Minibinder design against a response regulator receiver domain

The surface covered by the binder was made up of two helices, a stretch of strand and the adjoining loops of the target, a response regulator receiver domain-containing protein from Roseimicrobium gellanilyticum. Every structure and binding effect described here was predicted by computation, and none was measured.

Target sequence: MKLSTEDGFLAPAKGAKQSLASPYGHVRPRSDGPESRVIEEYEASDRQAMLAPPIQIYIVDDEPSVRAAYARLVRSAKMEPRTFCTVEEFLSTNVSDDHACIISDIKMPGSSGLALPGLLEKAGRHVPVIFTTAHDTPETRETAQRAGAAGFFRKPVDGQALLDAIEWALSKPPNHSVAH

Starting binder sequence: DALAEAARRLARMVRLMRHPDPESVRTFLDFRVEAMARDHIRGNPGASEGERERIRREYAELGEAMWERYLRLRQ

This is the structural model for those sequences.
């Protein structure tokens, strides 16, 4: 058995930003007490998480095996997938833009996936688009950047990297004041 | 300023990348860095070619610094 104990590690942990901000700060006079406020914040945060809609993931790719693999991946992360074979099919379907992200192939029959960011912007829709492609060339990447893509991956895509990119693309600055 | 904001966003991205494949992280990082440089240059249409090249270099250096940070976080 491990002989020596790691006793020193029991010191009151640091790292937690002790919120050195005003532990005795200017109380809100109308508050009944600091601990009441903390409890309310905890419960409100928990309630908000339970009520938040699941992240909607629209998968636009003409290959059935890719659509199936991406759908399984995002479901495993508790996101709600919907799949589409073409850009036209996606655009003709009435879907929610709230908490949504698009994963699109670039080369497909019909319109290129590269058309999506521009068409969405023209329609006043603000849904981030992450591209995946079998051909990662400087030209393809540059074109995706000009199209306003939120991300770009070479197929085959690492599943965790894709999930992380989705969450990053959907993250807003912490506060509204940055929104505009 | 745009470069400082880019650095903050990229640092957050690097911290949020859990245990993905390094090649995928590099591809995504390079994509974001290049997009940010392009946006900075586009927002400065009067920039000379020398100024545009300096901007590209600054963002490339930021990208390499963030890649090294990612590698250290995986160690």

The 75-residue binder met this surface with its first two helices and the loop between them. Below, residues numbered above 75 are the target's, and the rest are the binder's. Each trial was made on the best design so far, called the current lead, and compared with it.

Trial 1. S24D was computed to be unfavorable. S24, in binder helix 2, had rested against the target's F153, and the variant could not be placed reliably on the target. A carboxylate is costly to bury against an aromatic ring, which may explain the loss. The starting design remained the current lead.

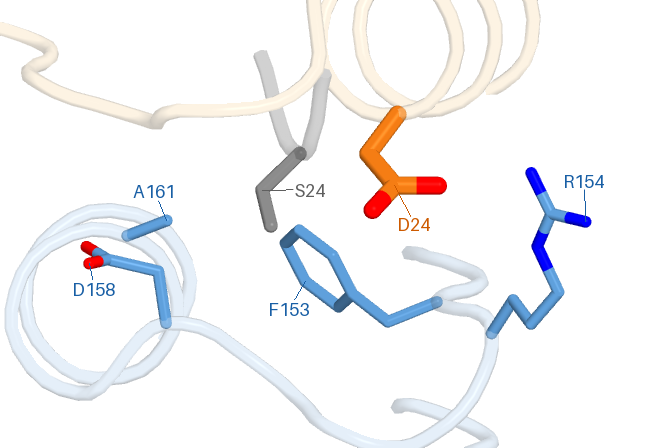
S24D overlaid with target F153, R154, D158 and A161, with the old side chain in gray, the new one in orange and the target's residues in blue. Each close-up shows one of several predicted models, with close polar atoms joined by dashes; some don't hold up in repeat predictions, and the text doesn't count them.

Trial 2. M17N and R32I together left computed binding about the same. In helix 1, M17 had touched target D164, whereas N17 found no stable partner. In helix 2, I32 kept the arginine's contact with W168 but could not hydrogen-bond to the backbone of A149 and A150. The binder shifted, losing P20's contact with A161, while R9 gained hydrogen bonds to W168 and S171 and L10 reached W168. These gains may have offset the losses. Neither replacement was kept.

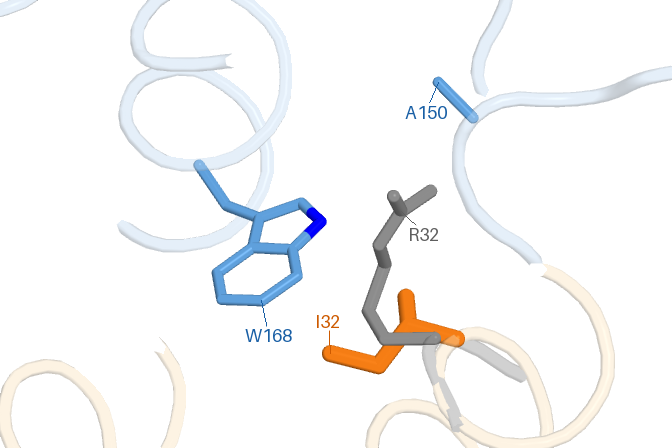
R32I near target A150 and W168, with the old binder superposed on the new pose.

Trial 3. With D30W and F31E, both in helix 2, computed binding went down sharply. D30 had only grazed target R141 and Q145, but F31 had nestled among R141, A144, Q145, A149, G151 and F152, with a backbone hydrogen bond to Q145. No dependable bound structure emerged. Putting a charge in place of that enclosed ring was the likelier cause, although the two replacements were not separated. Both were dropped.

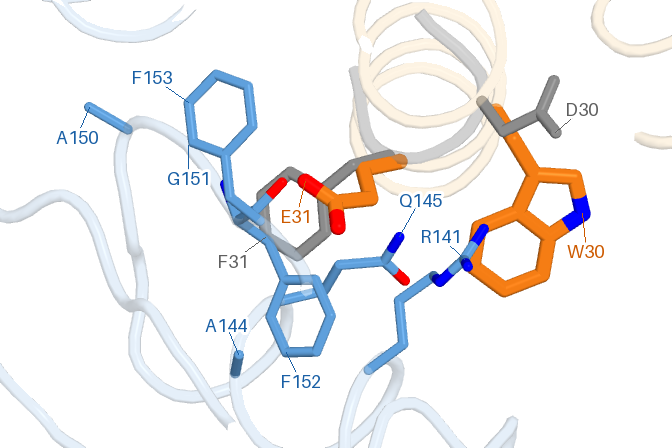
F31E and D30W superposed on the earlier pose, near target R141, A144, Q145 and A150 to F153.

Trial 4. F28L was expected to reduce affinity. From helix 2, F28 had spanned target G151, F153, A165 and W168, while leucine reached only F153 and A165. The binder moved, and L10 gained contact with W168, but P20 left Q160 and A161 and R32 lost its hydrogen bond to A149. Leucine was apparently too small to bridge the target's strand and helix as the ring had. F28 stayed.

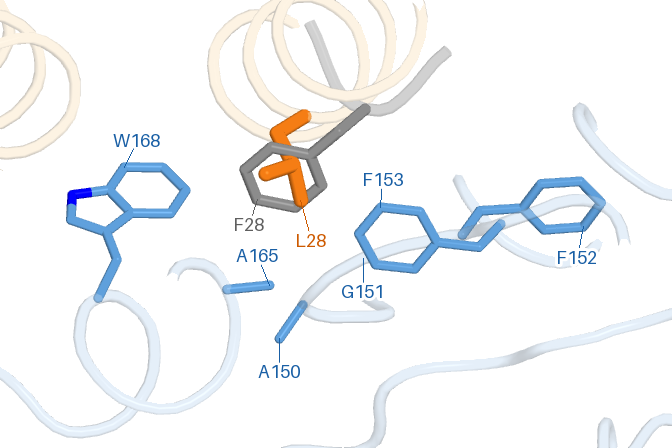
F28L among target A150 to F153, A165 and W168.

Trial 5. The predicted effect of P20Y was strongly negative. P20, in the loop between the first two helices, had lain against target Q160 and A161. With tyrosine there, the binder's placement became uncertain. The large ring may have crowded the target helix, or the loop may have changed shape. The current lead was unchanged.

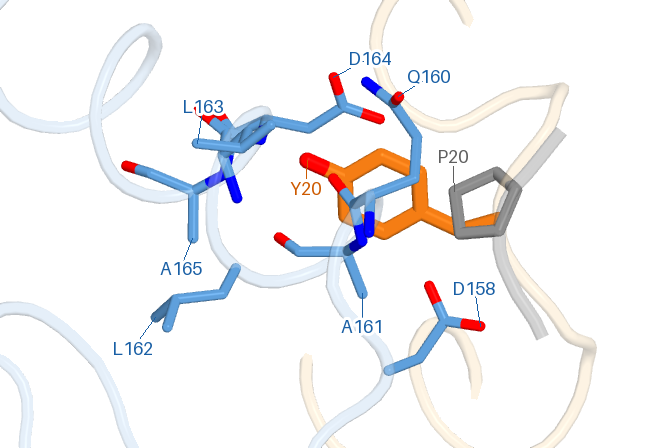
P20Y superposed on the earlier pose, near target D158 and Q160 to A165.

Trial 6. R15E and A37P together were expected to enhance affinity greatly. Neither position, in helices 1 and 2 respectively, held a lasting target contact before or after. The one new feature was binder D21 lying close to the like-charged target D158, so the contacts did not explain the gain. A change in overall charge or in the shape of helix 2 might have contributed, but neither replacement could be credited alone. This variant became the current lead.

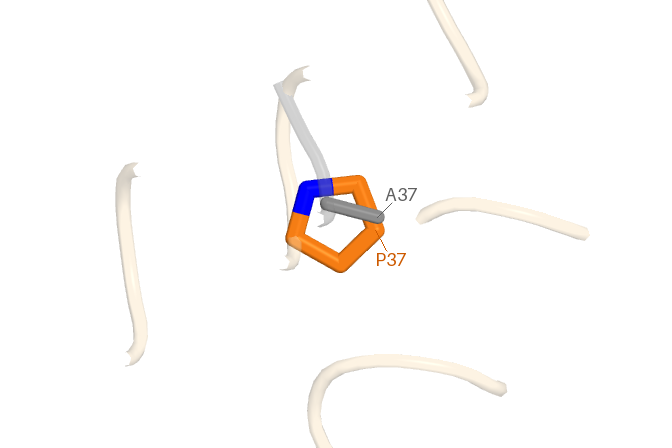
A37P, with no target residue near enough to be drawn.

Trial 7. R9Y with F28I was computed to be highly unfavorable. In helix 1, R9 had touched target W168 and K172 and made a backbone hydrogen bond to W168. Y9 lay against W168, P173 and P174 without that bond. I28 kept F153, A165 and W168 and added A161, but lost G151, as leucine had. The binder shifted, taking M17 away from F153 and A161, and D21 away from D158. Either replacement could have disturbed the fit, and both were discarded.

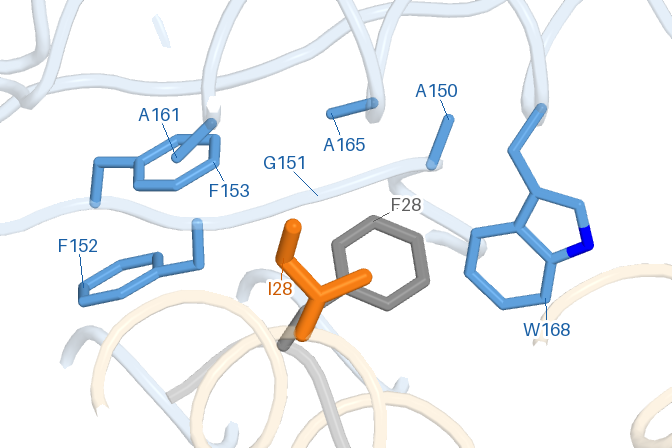
F28I among target A150 to F153, A161, A165 and W168.

Trial 8. F31K and R38H were expected to hurt binding badly. Farther along helix 2 from the F31 pocket, R38 had rested on target R146 despite their like charges. The variant had no trustworthy docked position. Any relief of that repulsion was probably outweighed by putting a flexible, charged lysine where the ring had been, though the pair was only tested together. Neither was retained.

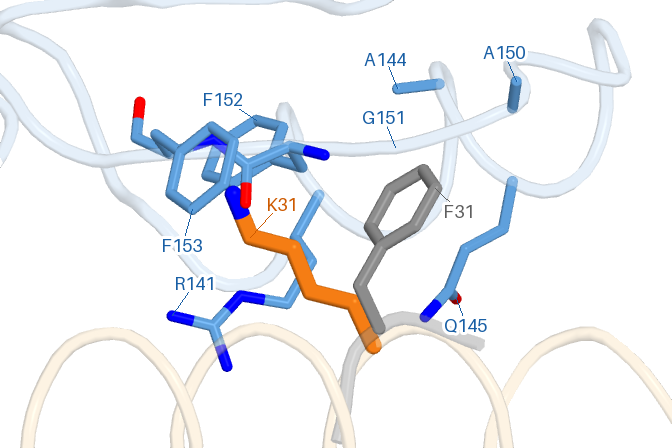
F31K superposed on the earlier pose, near target R141, A144, Q145 and A150 to F153.

Trial 9. Computed binding went up with P20S and R52K. In the current lead, P20 no longer had a consistent target contact. S20 touched A161 and hydrogen-bonded to its backbone and to D164. Position 52, in helix 3, stayed clear of the target with either side chain. R32 also gained a hydrogen bond to the A150 backbone, and R9 was no longer close to the charge of K172. A small hydroxyl group plausibly suited a spot where tyrosine had not, although its effect was not isolated. Both replacements entered the current lead.

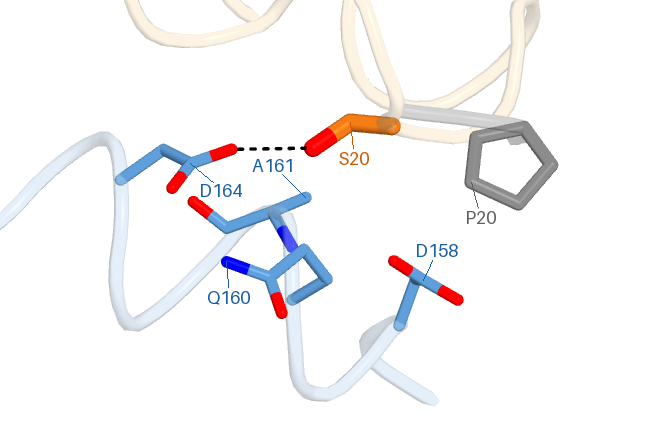
P20S near target D158, Q160, A161 and D164, with the old binder superposed on the new pose.

Trial 10. For R9K with A35V, the predicted effect was strongly negative. K9 kept the backbone hydrogen bond to target W168 but no longer packed against it. V35, in helix 2, touched Q145 just as alanine had. Arginine's flat guanidinium group may have suited the tryptophan better than lysine's amine, or the branched valine may have strained the helix. The pair was not carried forward.

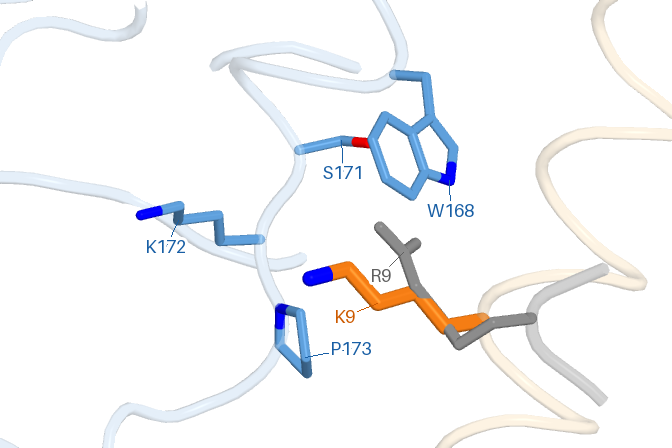
R9K near target W168, S171, K172 and P173.

Trial 11. F31I and D39T were expected to reduce affinity substantially. D39, in helix 2, had made no persistent target contact, while F31 had filled its pocket between target Q145 and F152. The variant could not be docked with confidence. If position 31 was responsible, as seemed likely, a nonpolar side chain was not enough there. The current lead stood.

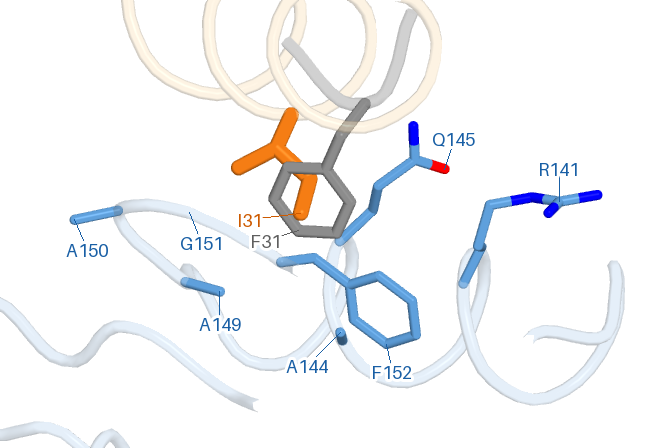
F31I among target R141, A144, Q145 and A149 to F152.

Trial 12. M17W sent computed binding far down. M17 had touched target F153, A161 and D164. W17 lost F153 but kept the other two and hydrogen-bonded to D164. Elsewhere, S24 gained a hydrogen bond to the D158 backbone, M36 reached W168, and R9 exchanged one hydrogen bond to W168 for another, while L16 came away from E167 and W168. Since the smaller asparagine had been tolerated alongside R32I, bulk was the probable problem, with the rigid indole unsettling helix 1. M17 was retained.

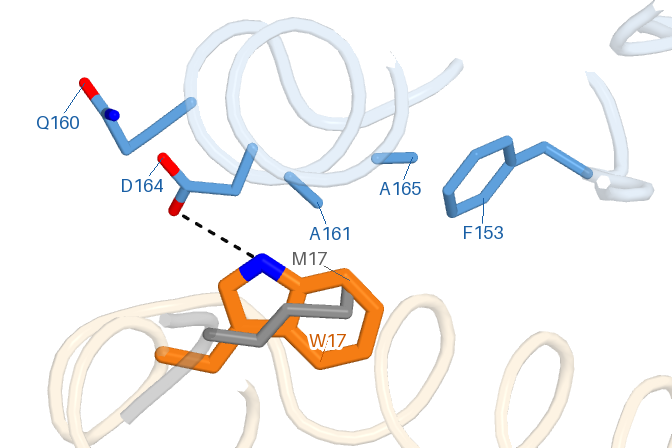
M17W near target F153, Q160, A161, D164 and A165.

Trial 13. E23W was computed to be very unfavorable. E23, early in helix 2, had formed a salt bridge with target R154, and the variant gave no reliable complex. Tryptophan removed the complementary charge and added considerable bulk, either of which could have mattered. The replacement was set aside.

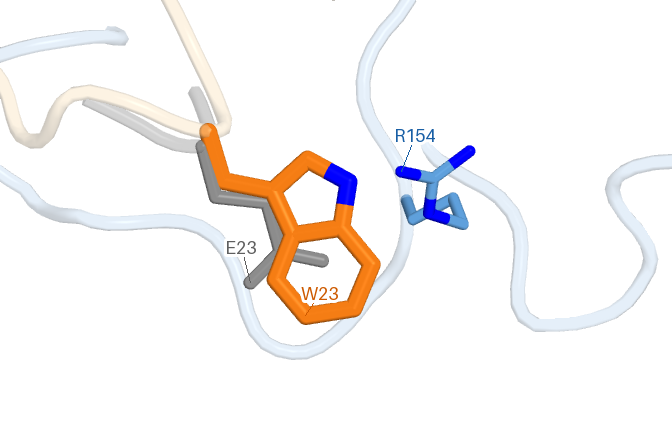
E23W superposed on the earlier pose, beside target R154.

Trial 14. L29F was expected to help binding. Neither side chain at this helix 2 position made regular contact with the target. However, R9 gained a hydrogen bond to the W168 backbone, R12 settled against W168, and R38 hydrogen-bonded to Q145, while R32 lost its bond to A150. The benefit was presumably indirect, perhaps through packing within the binder that adjusted both contacting helices. F29 joined the current lead.

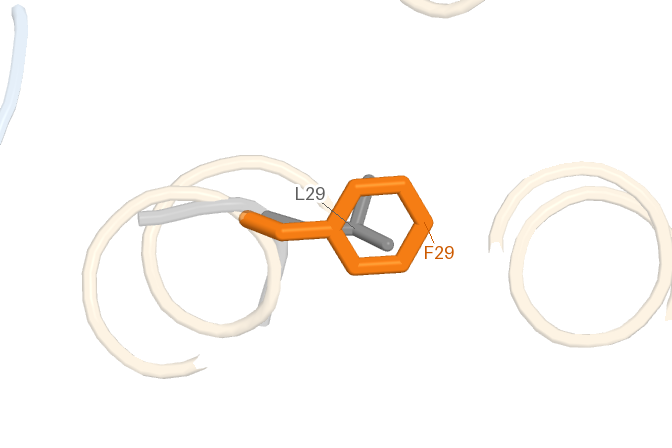
L29F, with no target residue near enough to be drawn.

Trial 15. With R9E and A35R, computed binding fell steeply. R9 had touched target W168 and K172 and hydrogen-bonded to W168 and S171, whereas E9 kept only the packing on W168. R35 still touched Q145, and it added G148 and a hydrogen bond to the A149 backbone. R32 switched its bond from A149 to A150 and L16 reached D164, but E34 and R38 both lost their bonds to Q145. The damage could have come from either end of the interface, and neither replacement was kept.

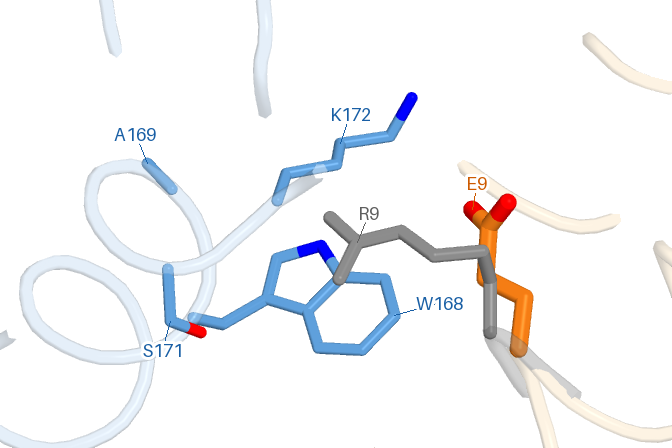
R9E near target W168, A169, S171 and K172.

Trial 16. The predicted effect of F31L was strongly negative. F31 had contacted target R141, A144, Q145, A149, G151 and F152, and with leucine no convincing bound arrangement remained. This single replacement showed that losing the phenylalanine was enough to undo the modelled complex. Together with the glutamate, lysine and isoleucine variants, it suggested that the pocket needed a broad, flat ring. The current lead kept F31.

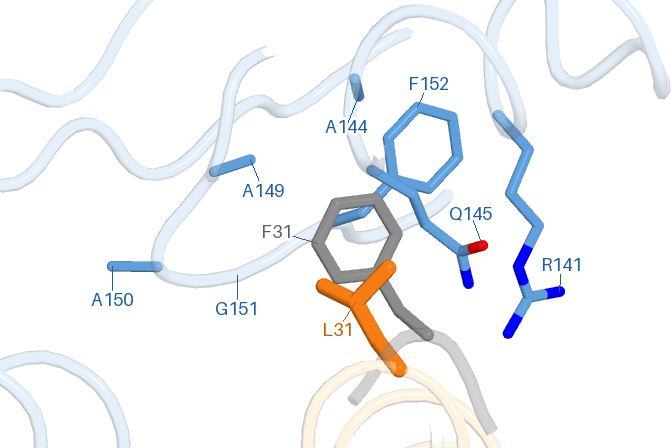
F31L among target R141, A144, Q145 and A149 to F152.

The best design overall came from trial 14 and carried R15E, P20S, L29F, A37P and R52K. Its predicted binding was far better than that of the starting design, and its interface was modelled with confidence.

Final binder sequence: DALAEAARRLARMVELMRHSDPESVRTFFDFRVEAMPRDHIRGNPGASEGEKERIRREYAELGEAMWERYLRLRQ

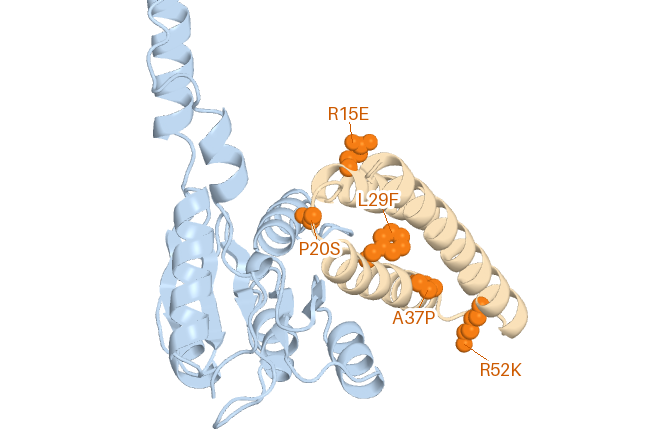
The whole final complex, with the target in pale blue, the binder in pale orange and the side chains that differ from the start as orange spheres.

Against this target, the predictions favored two phenylalanines on binder helix 2: F31 in the pocket between the target's R141 to Q145 segment and its strand, and F28 spanning G151, F153, A165 and W168. They also favored surrounding target W168 with R9, R12, M13, L16 and R32. Arginine appeared best at position 9, where it also bonded to S171, although every replacement there came with a second change.

Around this core, the predictions favored a small hydrogen-bonding residue at 20 for target A161 and D164, a small neutral one at 24 against F153, and polar groups at 34 and 38 for Q145, with alanine between them at 35. Glutamate was preferred to tryptophan at 23, though its salt bridge to R154 was not among the final contacts. The changes to avoid were aliphatic or charged residues at 31, aliphatic ones at 28, aspartate at 24, and large rings at 17, 20 and 23. Positions away from the interface were also worth varying, since two of the three predicted gains came from replacements with no stable target contact of their own.